Designing an antibody against an XRE family regulator

An arginine, long and positively charged, sits between two leucines in a loop near the end of the target, an XRE family transcriptional regulator from Haliangium ochraceum. The binder is an antibody Fv. Every structure and outcome here comes from computer prediction, and none from the bench.

Target: MSQRLSIRIGKAALEGRRTLGLTQEEVAERLNISVDYYGRVERGVVLPGVNTLQRMALVLRLDGNALLGL

Starting binder: VH: QVQLQESGPGLVAPSQSLSITCTVSGFSLTSSLINWVRQPPGKGLEWLGMISSSGFTNYNSALKSRLSISKDNSKSQVFLKMNSLHTDDTARYYCARVGKLAMKYWGQGTTVTVSS VL: DIVLTQSPASLSASVGETVTITCRASGNLLKAVAWYQQKQGKSPQLLVYYTNKLADGVPSRFSGSGSGTQYSLKINSLQPDDFGSYYCQHELGRATFGGGTKLEIK

A model of the two together, with the target as the first chain:
Amino acid sequence: MSQRLSIRIGKAALEGRRTLGLTQEEVAERLNISVDYYGRVERGVVLPGVNTLQRMALVLRLDGNALLGL
Amino acid sequence: QVQLQESGPGLVAPSQSLSITCTVSGFSLTSSLINWVRQPPGKGLEWLGMISSSGFTNYNSALKSRLSISKDNSKSQVFLKMNSLHTDDTARYYCARVGKLAMKYWGQGTTVTVSS
Amino acid sequence: DIVLTQSPASLSASVGETVTITCRASGNLLKAVAWYQQKQGKSPQLLVYYTNKLADGVPSRFSGSGSGTQYSLKINSLQPDDFGSYYCQHELGRATFGGGTKLEIK
């Protein structure tokens, strides 16, 4: 069974944020979204829209294929 | 004290493979992002690739087919391998750790000369 | 991939002067820009990250600015220890360095 996409994306975002030494507030600022919304994305509670996902991959230096499980 | 030290072969013949080891101390590779950067003599800095705490890798797109980055968390080592060497791969090779967003901590670099 | 064009390639200035180095990008960098100093024979050293944040121990006479596709490093009251090469870098996805600026003190 594949892991839910929202959980996969949230785990990757958490790992990226911690290795870059950023708080959730700092990531949210860089993504131009609320910290509450970013926190929900990171916990896997909400799936971000595609534009937010692209910015996350760029800002947090993530592999887009890994985010999508490909 | 965060430290990185590169160790490589010094001299390598063209068409052979390059292997460089970055040995780290004062931090864990399980919580770090490591970059590889090179600098040909008299030229600027060139980013080669990175490896994340979880082991994800990303590479310079022009060099991707020849590069491999891996690590051994228990040995505190990160490895760079480059295949099919050319003389213009002669450079000083660095590993660097991200502090906050950017490469705060650098090794001293190791010089690799690709020559017959 | 985003290309960085750094200018000038070299410059000379006197102690006490103010100099500015620029970095132009082929696409929006979302302020993800760092600046490094490299003295001859040594490893690069981080000066500035995220456009305008000074790395620890960097004197306040260094400052960064910019947004979008254009960024700058400014050095006020140039000191003899400031000579060397300067590189901009972005870290959106795959990192890229600018071509460098060699600063010579007269």

Numbering runs sequentially along each chain. Binder residues are marked heavy or light, and the rest belong to the target. That arginine, R61, begins in a salt bridge with light E91. Heavy CDR-H3 lies against L20, G21 and L22, while light CDR-L3 meets L58 and V59. Each variant is compared with its parent, the best design so far.

1. Q: Heavy F56N replaces a CDR-H2 ring that has no steady target contact. Is predicted binding diminished? A: Yes, greatly, so the parent stays. The asparagine only grazes D63. The contacts do not explain the loss, though the ring may help shape its loop.

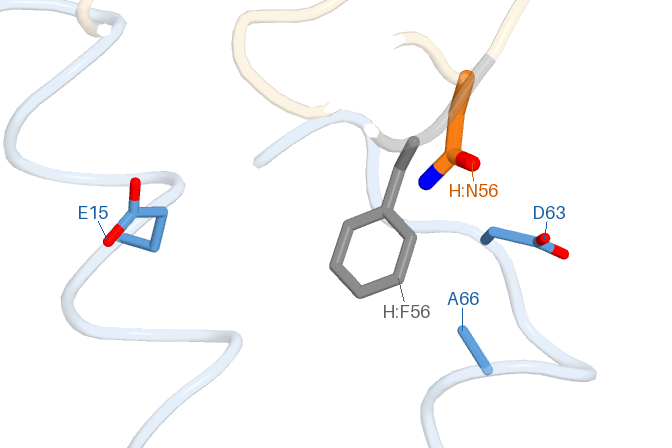
Heavy F56N near target E15, D63 and A66, with the old side chain gray, the new one orange and target residues blue. These views use one predicted model apiece and draw its polar contacts as dashes; the description keeps to bonds found in a majority of the models.

2. Q: In heavy L101N + light G93L, the outgoing CDR-H3 leucine touches L20 and L22, and the CDR-L3 glycine bonds backbone to backbone with L58. What happens to predicted recognition? A: It improves, and this variant becomes the parent. Heavy N101 keeps the leucine's contacts and adds hydrogen bonds to R61 and the V59 backbone. Light L93 keeps its backbone bond and rests against L58 and R61. These gains apparently outweigh the loss of the light E91 salt bridge, though neither substitution can claim the credit alone.

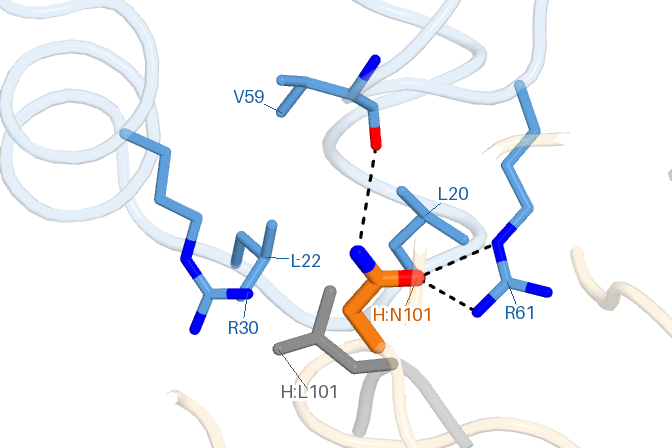
Heavy L101N among target L20, L22, R30, V59 and R61.

3. Q: Heavy S52T + light E91D alters a CDR-H2 serine with no steady contact and a glutamate with a backbone hydrogen bond to R61. Is this variant predicted to bind more tightly? A: No, about as tightly, and the parent stays. Light D91 keeps that bond and heavy T52 only brushes R61, so these conservative changes seem to add little.

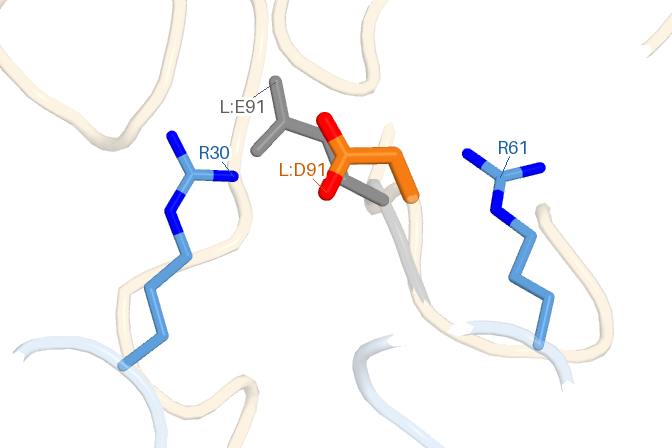
Light E91D with target R30 and R61.

4. Q: Heavy S53N + heavy K100N replaces a CDR-H2 serine hydrogen-bonded to E15 and a CDR-H3 lysine paired with E26. Does it weaken or strengthen the modelled association? A: Neither, and it is set aside. Heavy N53 bonds to T19 instead. Heavy N100 keeps the backbone bond to L20 but loses the salt bridge, and some contacts with L58 and V59 fade. The new T19 contact may offset these losses, or they may cost little.

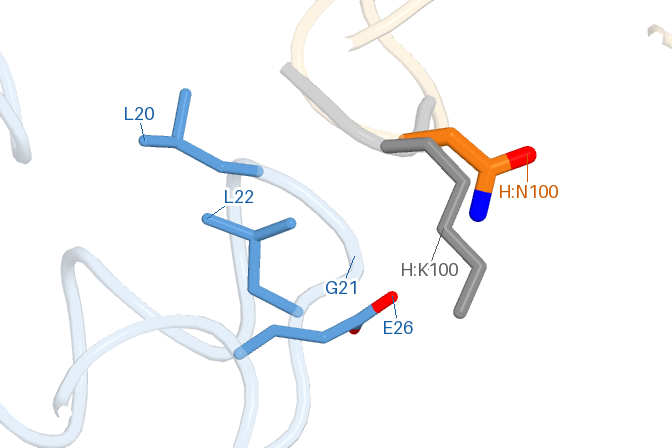
Heavy K100N beside target L20, G21, L22 and E26.

5. Q: Light L93V shortens the leucine that leans on L58 and R61. Does predicted binding survive intact? A: No, it weakens, and the leucine stays. Valine hardly reaches A57, L58 or R61, the backbone bond to L58 goes, and heavy N101 and light L92 let go of V59. A shorter side chain, branched close to the backbone, probably seats this loop less well.

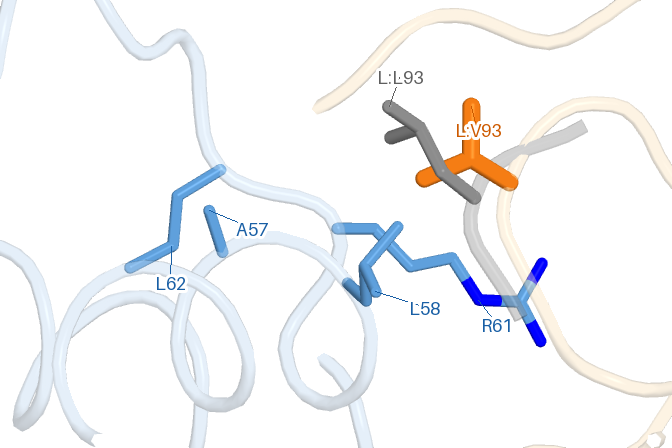
Light L93V next to target A57, L58, R61 and L62.

6. Q: Heavy S53K + light Y50F changes the serine bonded to E15 and a CDR-L2 tyrosine lying against E29 and R30. Is computed binding diminished? A: Yes, sharply, so the parent stands. Light F50 keeps both neighbours, while heavy K53 touches E15 without a hydrogen bond or salt bridge. Either the long lysine or the missing tyrosine hydroxyl could be responsible.

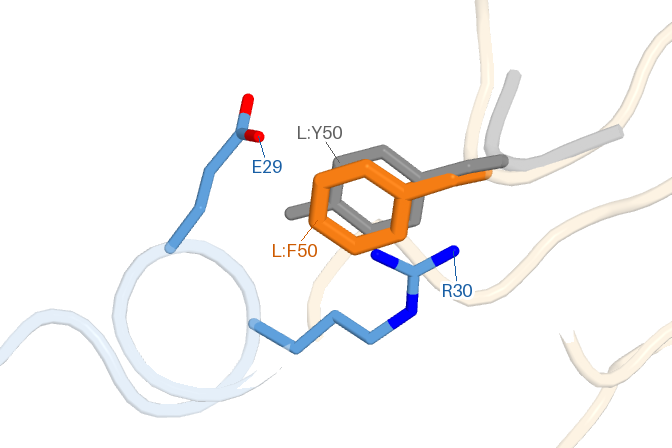
Light Y50F against target E29 and R30.

7. Q: How does heavy S54T, at a CDR-H2 serine now just skimming E15, affect predicted recognition? A: Recognition looks essentially the same, and the serine is kept. Threonine makes no steady contact, suggesting that this fringe position has room for an extra methyl but no use for it.

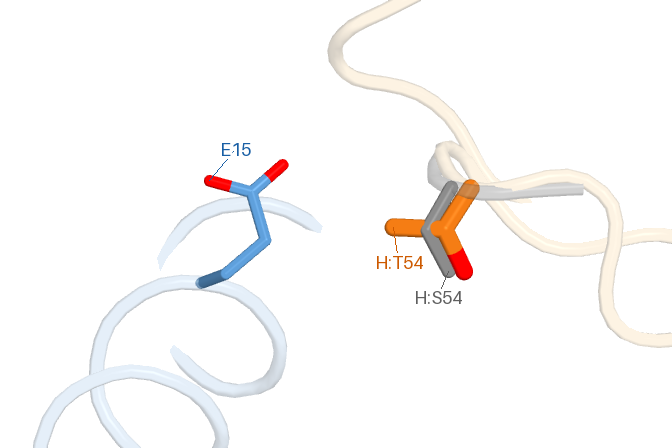
Heavy S54T near target E15.

8. Q: Light L30R + light Y50L replaces a CDR-L1 leucine resting on R55 and the tyrosine against E29 and R30. Should this variant bind more tightly? A: No, less tightly by prediction, and it is dropped. The new arginine leaves R55 and only grazes the target's R30, while light L50 keeps R30 but loses E29. The pose shifts, creating polar contacts with G21, E26 and R61 but pulling heavy L33 off R61 and heavy F56 off L62 and D63. Repulsion between arginines or the loss of the ring may drive the shift.

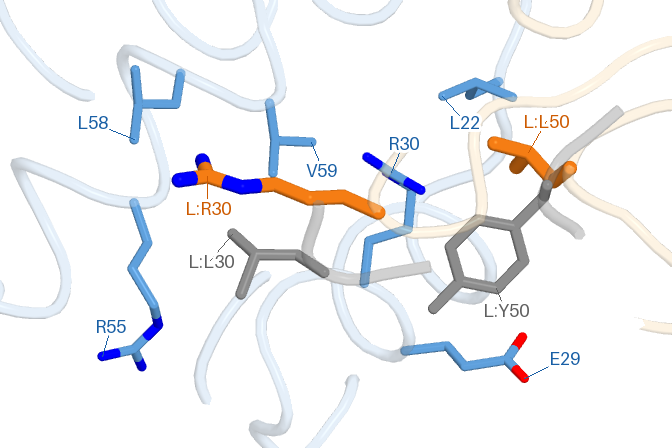
Light L30R + light Y50L with target L22, E29, R30, R55, L58 and V59.

9. Q: Heavy G99I + heavy N101L alters a CDR-H3 glycine in faint contact with L20 and the asparagine bonded to L20, V59 and R61. Is the modelled association weakened or strengthened? A: Neither, so the parent remains. Heavy I99 is still only in faint contact with L20. Heavy L101 gives up most of the hydrogen bonds but nestles against L20 and V59, and heavy K100 gains contacts with G21 and L22. Nonpolar contact may substitute for polar bonds, or the two substitutions may cancel.

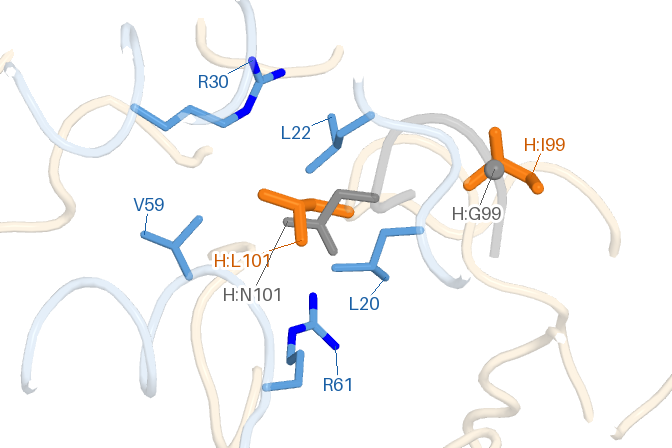
Heavy G99I + heavy N101L among target L20, L22, R30, V59 and R61.

10. Q: Heavy S53P + light L93F replaces the serine bonded to E15 and the leucine on L58 and R61. Does computed binding come through intact? A: No, it weakens, and the pair is discarded. Light F93 keeps the leucine's contacts, but heavy P53 lies against T19 with no hydrogen bond, and heavy L33 leaves R61. Proline may constrain CDR-H2, or the larger ring may crowd the area around R61.

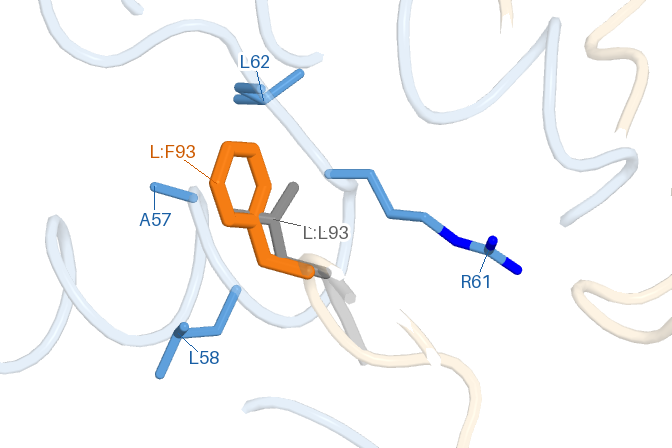
Light L93F next to target A57, L58, R61 and L62.

11. Q: Light L92F enlarges the CDR-L3 leucine that sits against V59. Is predicted binding diminished? A: Yes, and the leucine stays. The ring makes only glancing contact with L58, V59 and R61, and heavy N101 loses its bond to the V59 backbone. Although both side chains are hydrophobic, the flat ring probably fits this helix end less snugly.

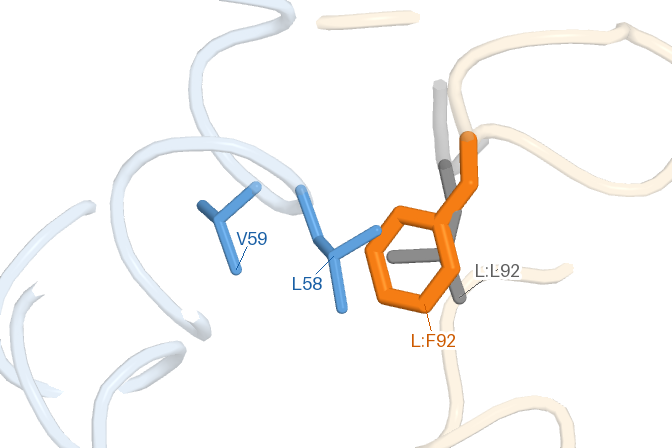
Light L92F beside target L58 and V59.

12. Q: Heavy S53H + heavy K100W puts rings in place of the serine bonded to E15 and the lysine paired with E26. What is the predicted effect on recognition? A: It suffers badly, and the parent holds. Heavy H53 touches E15 and bonds to T19. Heavy W100 keeps the backbone bond to L20 without the salt bridge, and contacts with V59 and L62 disappear elsewhere. Variant 4 lost the same bridge with no net cost, so bulk at one or both positions is the likelier cause.

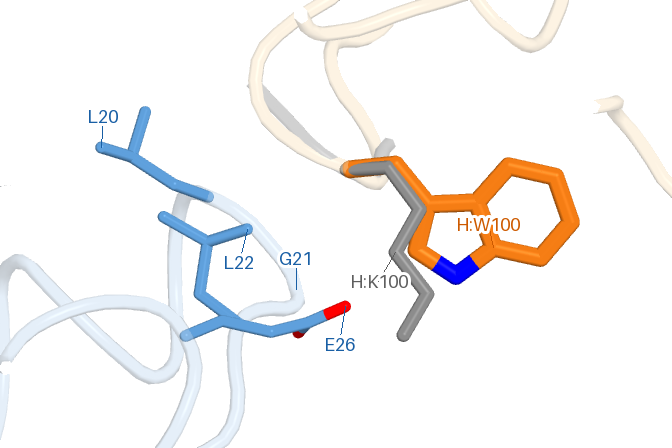
Heavy K100W beside target L20, G21, L22 and E26.

13. Q: Heavy N101R + light L93H replaces the asparagine linking L20, V59 and R61 and the leucine on L58 and R61. Is tighter binding predicted? A: No, far looser binding, and the parent is kept. Heavy R101 finds no steady contact. Light H93 keeps the backbone bond to L58 and still touches R61, but no longer rests against L58, and light E91 loses its bond to R61. A long cation plausibly sits poorly between R30 and R61, though the histidine may share the blame.

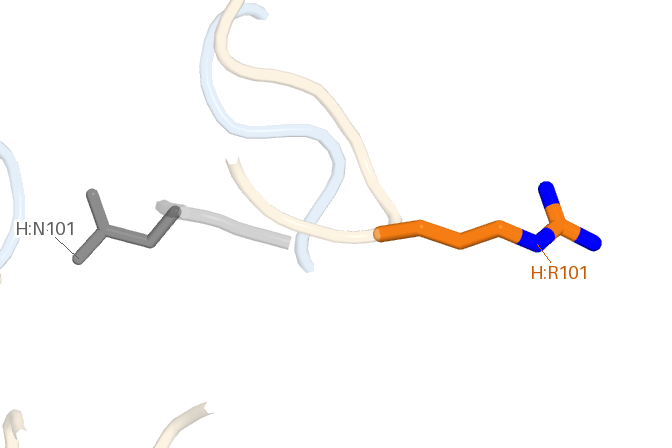
Heavy N101R, with the parent laid onto the variant's pose.

14. Q: Light A32L + light E91D changes a CDR-L1 alanine with no steady contact and the glutamate with a backbone bond to R61. Does it weaken or strengthen the modelled association? A: It strengthens it, giving a new parent. Light L32 reaches R30 and V59, and light D91 forms a salt bridge with R61, which heavy N35 and heavy M50 now also contact. Heavy L33 gains L20, while heavy N101 lets go of that residue. Light E91D made no such bridge in variant 3, so the leucine may both fill a gap and help position the aspartate.

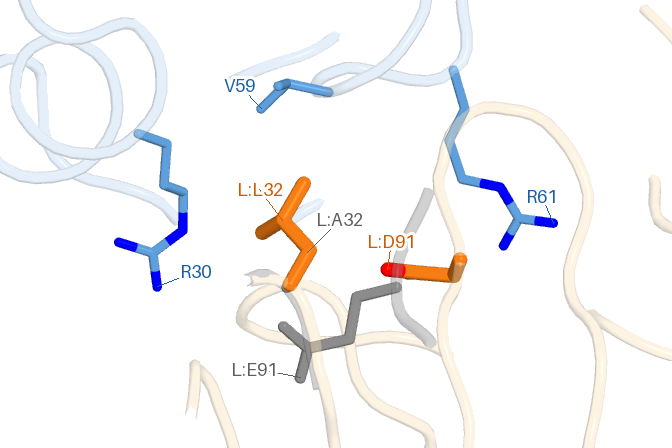
Light A32L + light E91D with target R30, V59 and R61.

15. Q: Heavy G99I, on its own, replaces the glycine that grazes L20. Does predicted binding survive intact? A: Yes, and it improves, so this variant becomes the parent. Isoleucine also only grazes L20, so the contacts offer no explanation, though replacing a flexible glycine may steady CDR-H3. Variant 9 showed no gain, but it had a different parent and also lost heavy N101.

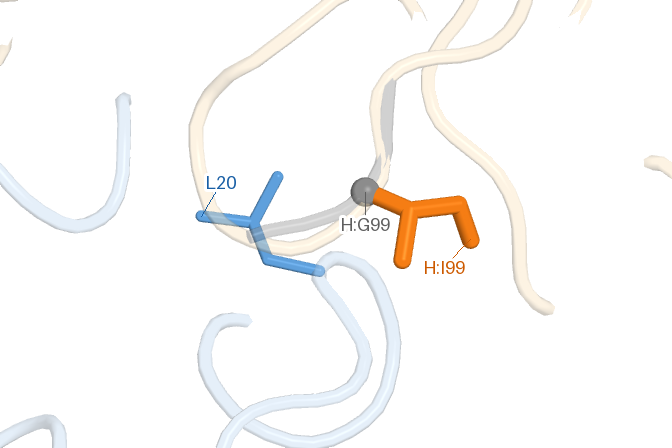
Heavy G99I near target L20.

16. Q: Heavy K100D + light D91G replaces the lysine that engages L20, G21, L22 and E26 and the aspartate paired with R61. Is computed binding diminished? A: Yes, severely, and the parent stays. The prediction settles on no reliable arrangement, so new contacts cannot be described. Removing both salt-bridge partners while setting an acid near E26 is a likely cause, but the two effects cannot be separated.

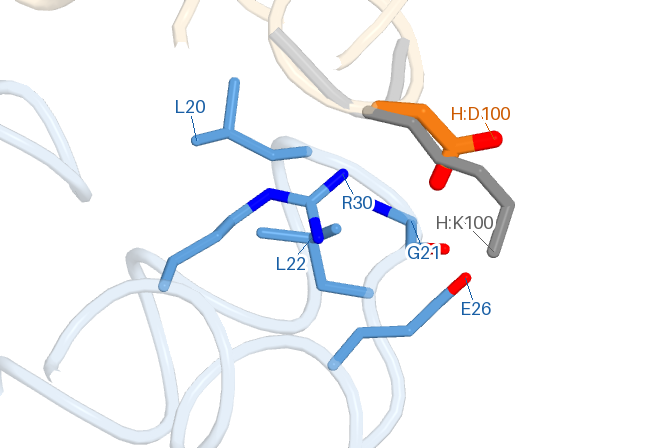
Heavy K100D, laid onto the parent's pose, with target L20, G21, L22, E26 and R30.

17. Q: Heavy N101E + light L32W alters the asparagine now bonded to R30 and the V59 backbone, and the leucine touching those same residues. How does predicted recognition respond? A: It suffers, and the parent is retained. Heavy E101 forms a salt bridge with R30 but loses V59, while light W32 keeps both neighbours. Heavy N35 and heavy M50 release R61, and heavy K100 loses its bond to G21. The larger side chains may disturb the surrounding fit more than the new bridge repays.

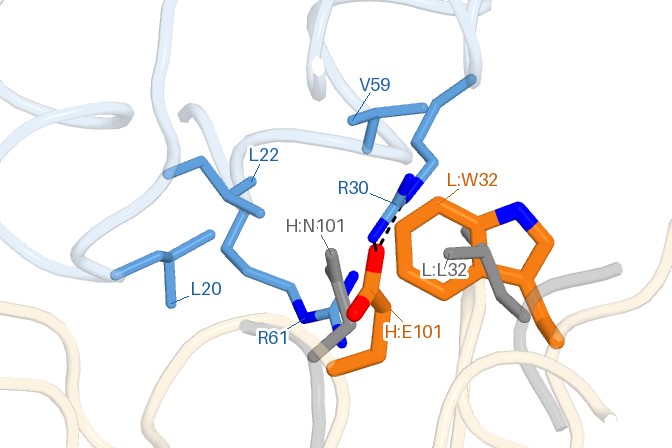
Heavy N101E + light L32W among target L20, L22, R30, V59 and R61.

The best design is variant 15, carrying heavy G99I + heavy L101N + light A32L + light E91D + light G93L. Its interface is modelled with confidence, and it is predicted to bind far better than the starting antibody.

Final binder: VH: QVQLQESGPGLVAPSQSLSITCTVSGFSLTSSLINWVRQPPGKGLEWLGMISSSGFTNYNSALKSRLSISKDNSKSQVFLKMNSLHTDDTARYYCARVIKNAMKYWGQGTTVTVSS VL: DIVLTQSPASLSASVGETVTITCRASGNLLKLVAWYQQKQGKSPQLLVYYTNKLADGVPSRFSGSGSGTQYSLKINSLQPDDFGSYYCQHDLLRATFGGGTKLEIK

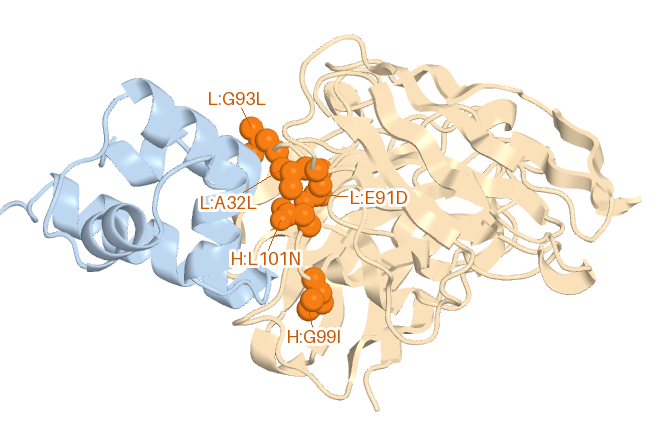
The whole final complex, with the target pale blue, the binder pale orange and side chains that differ from the start as orange spheres.

The predictions favor a binder that surrounds R61, with an acid at light 91, a hydrogen-bonding side chain at heavy 35, and nonpolar side chains at heavy 33, heavy 50 and light 93. They favor leucines at light 30, 32, 92 and 93 along R55, R30, L58 and V59, tyrosine at light 50 against E29 and R30, and phenylalanine at heavy 56 over L62 and D63.

In CDR-H3, the favored set is valine at heavy 98 against L20, isoleucine at 99, lysine at 100 facing E26, and asparagine at 101 between R30 and V59. Asparagine at 100 and leucine at 101 each appear tolerable within the pairs tried. Heavy 53, beside E15 and T19, seems best kept small and polar.

The clearest changes to avoid are asparagine at heavy 56, valine at light 93 and phenylalanine at light 92, each predicted to weaken binding on its own. Paired substitutions also caution, less firmly, against arginine near the target's arginines, acid near E26, and large rings at heavy 53, heavy 100 or light 32. An added salt bridge does not ensure better predicted binding when the neighbouring contacts give way.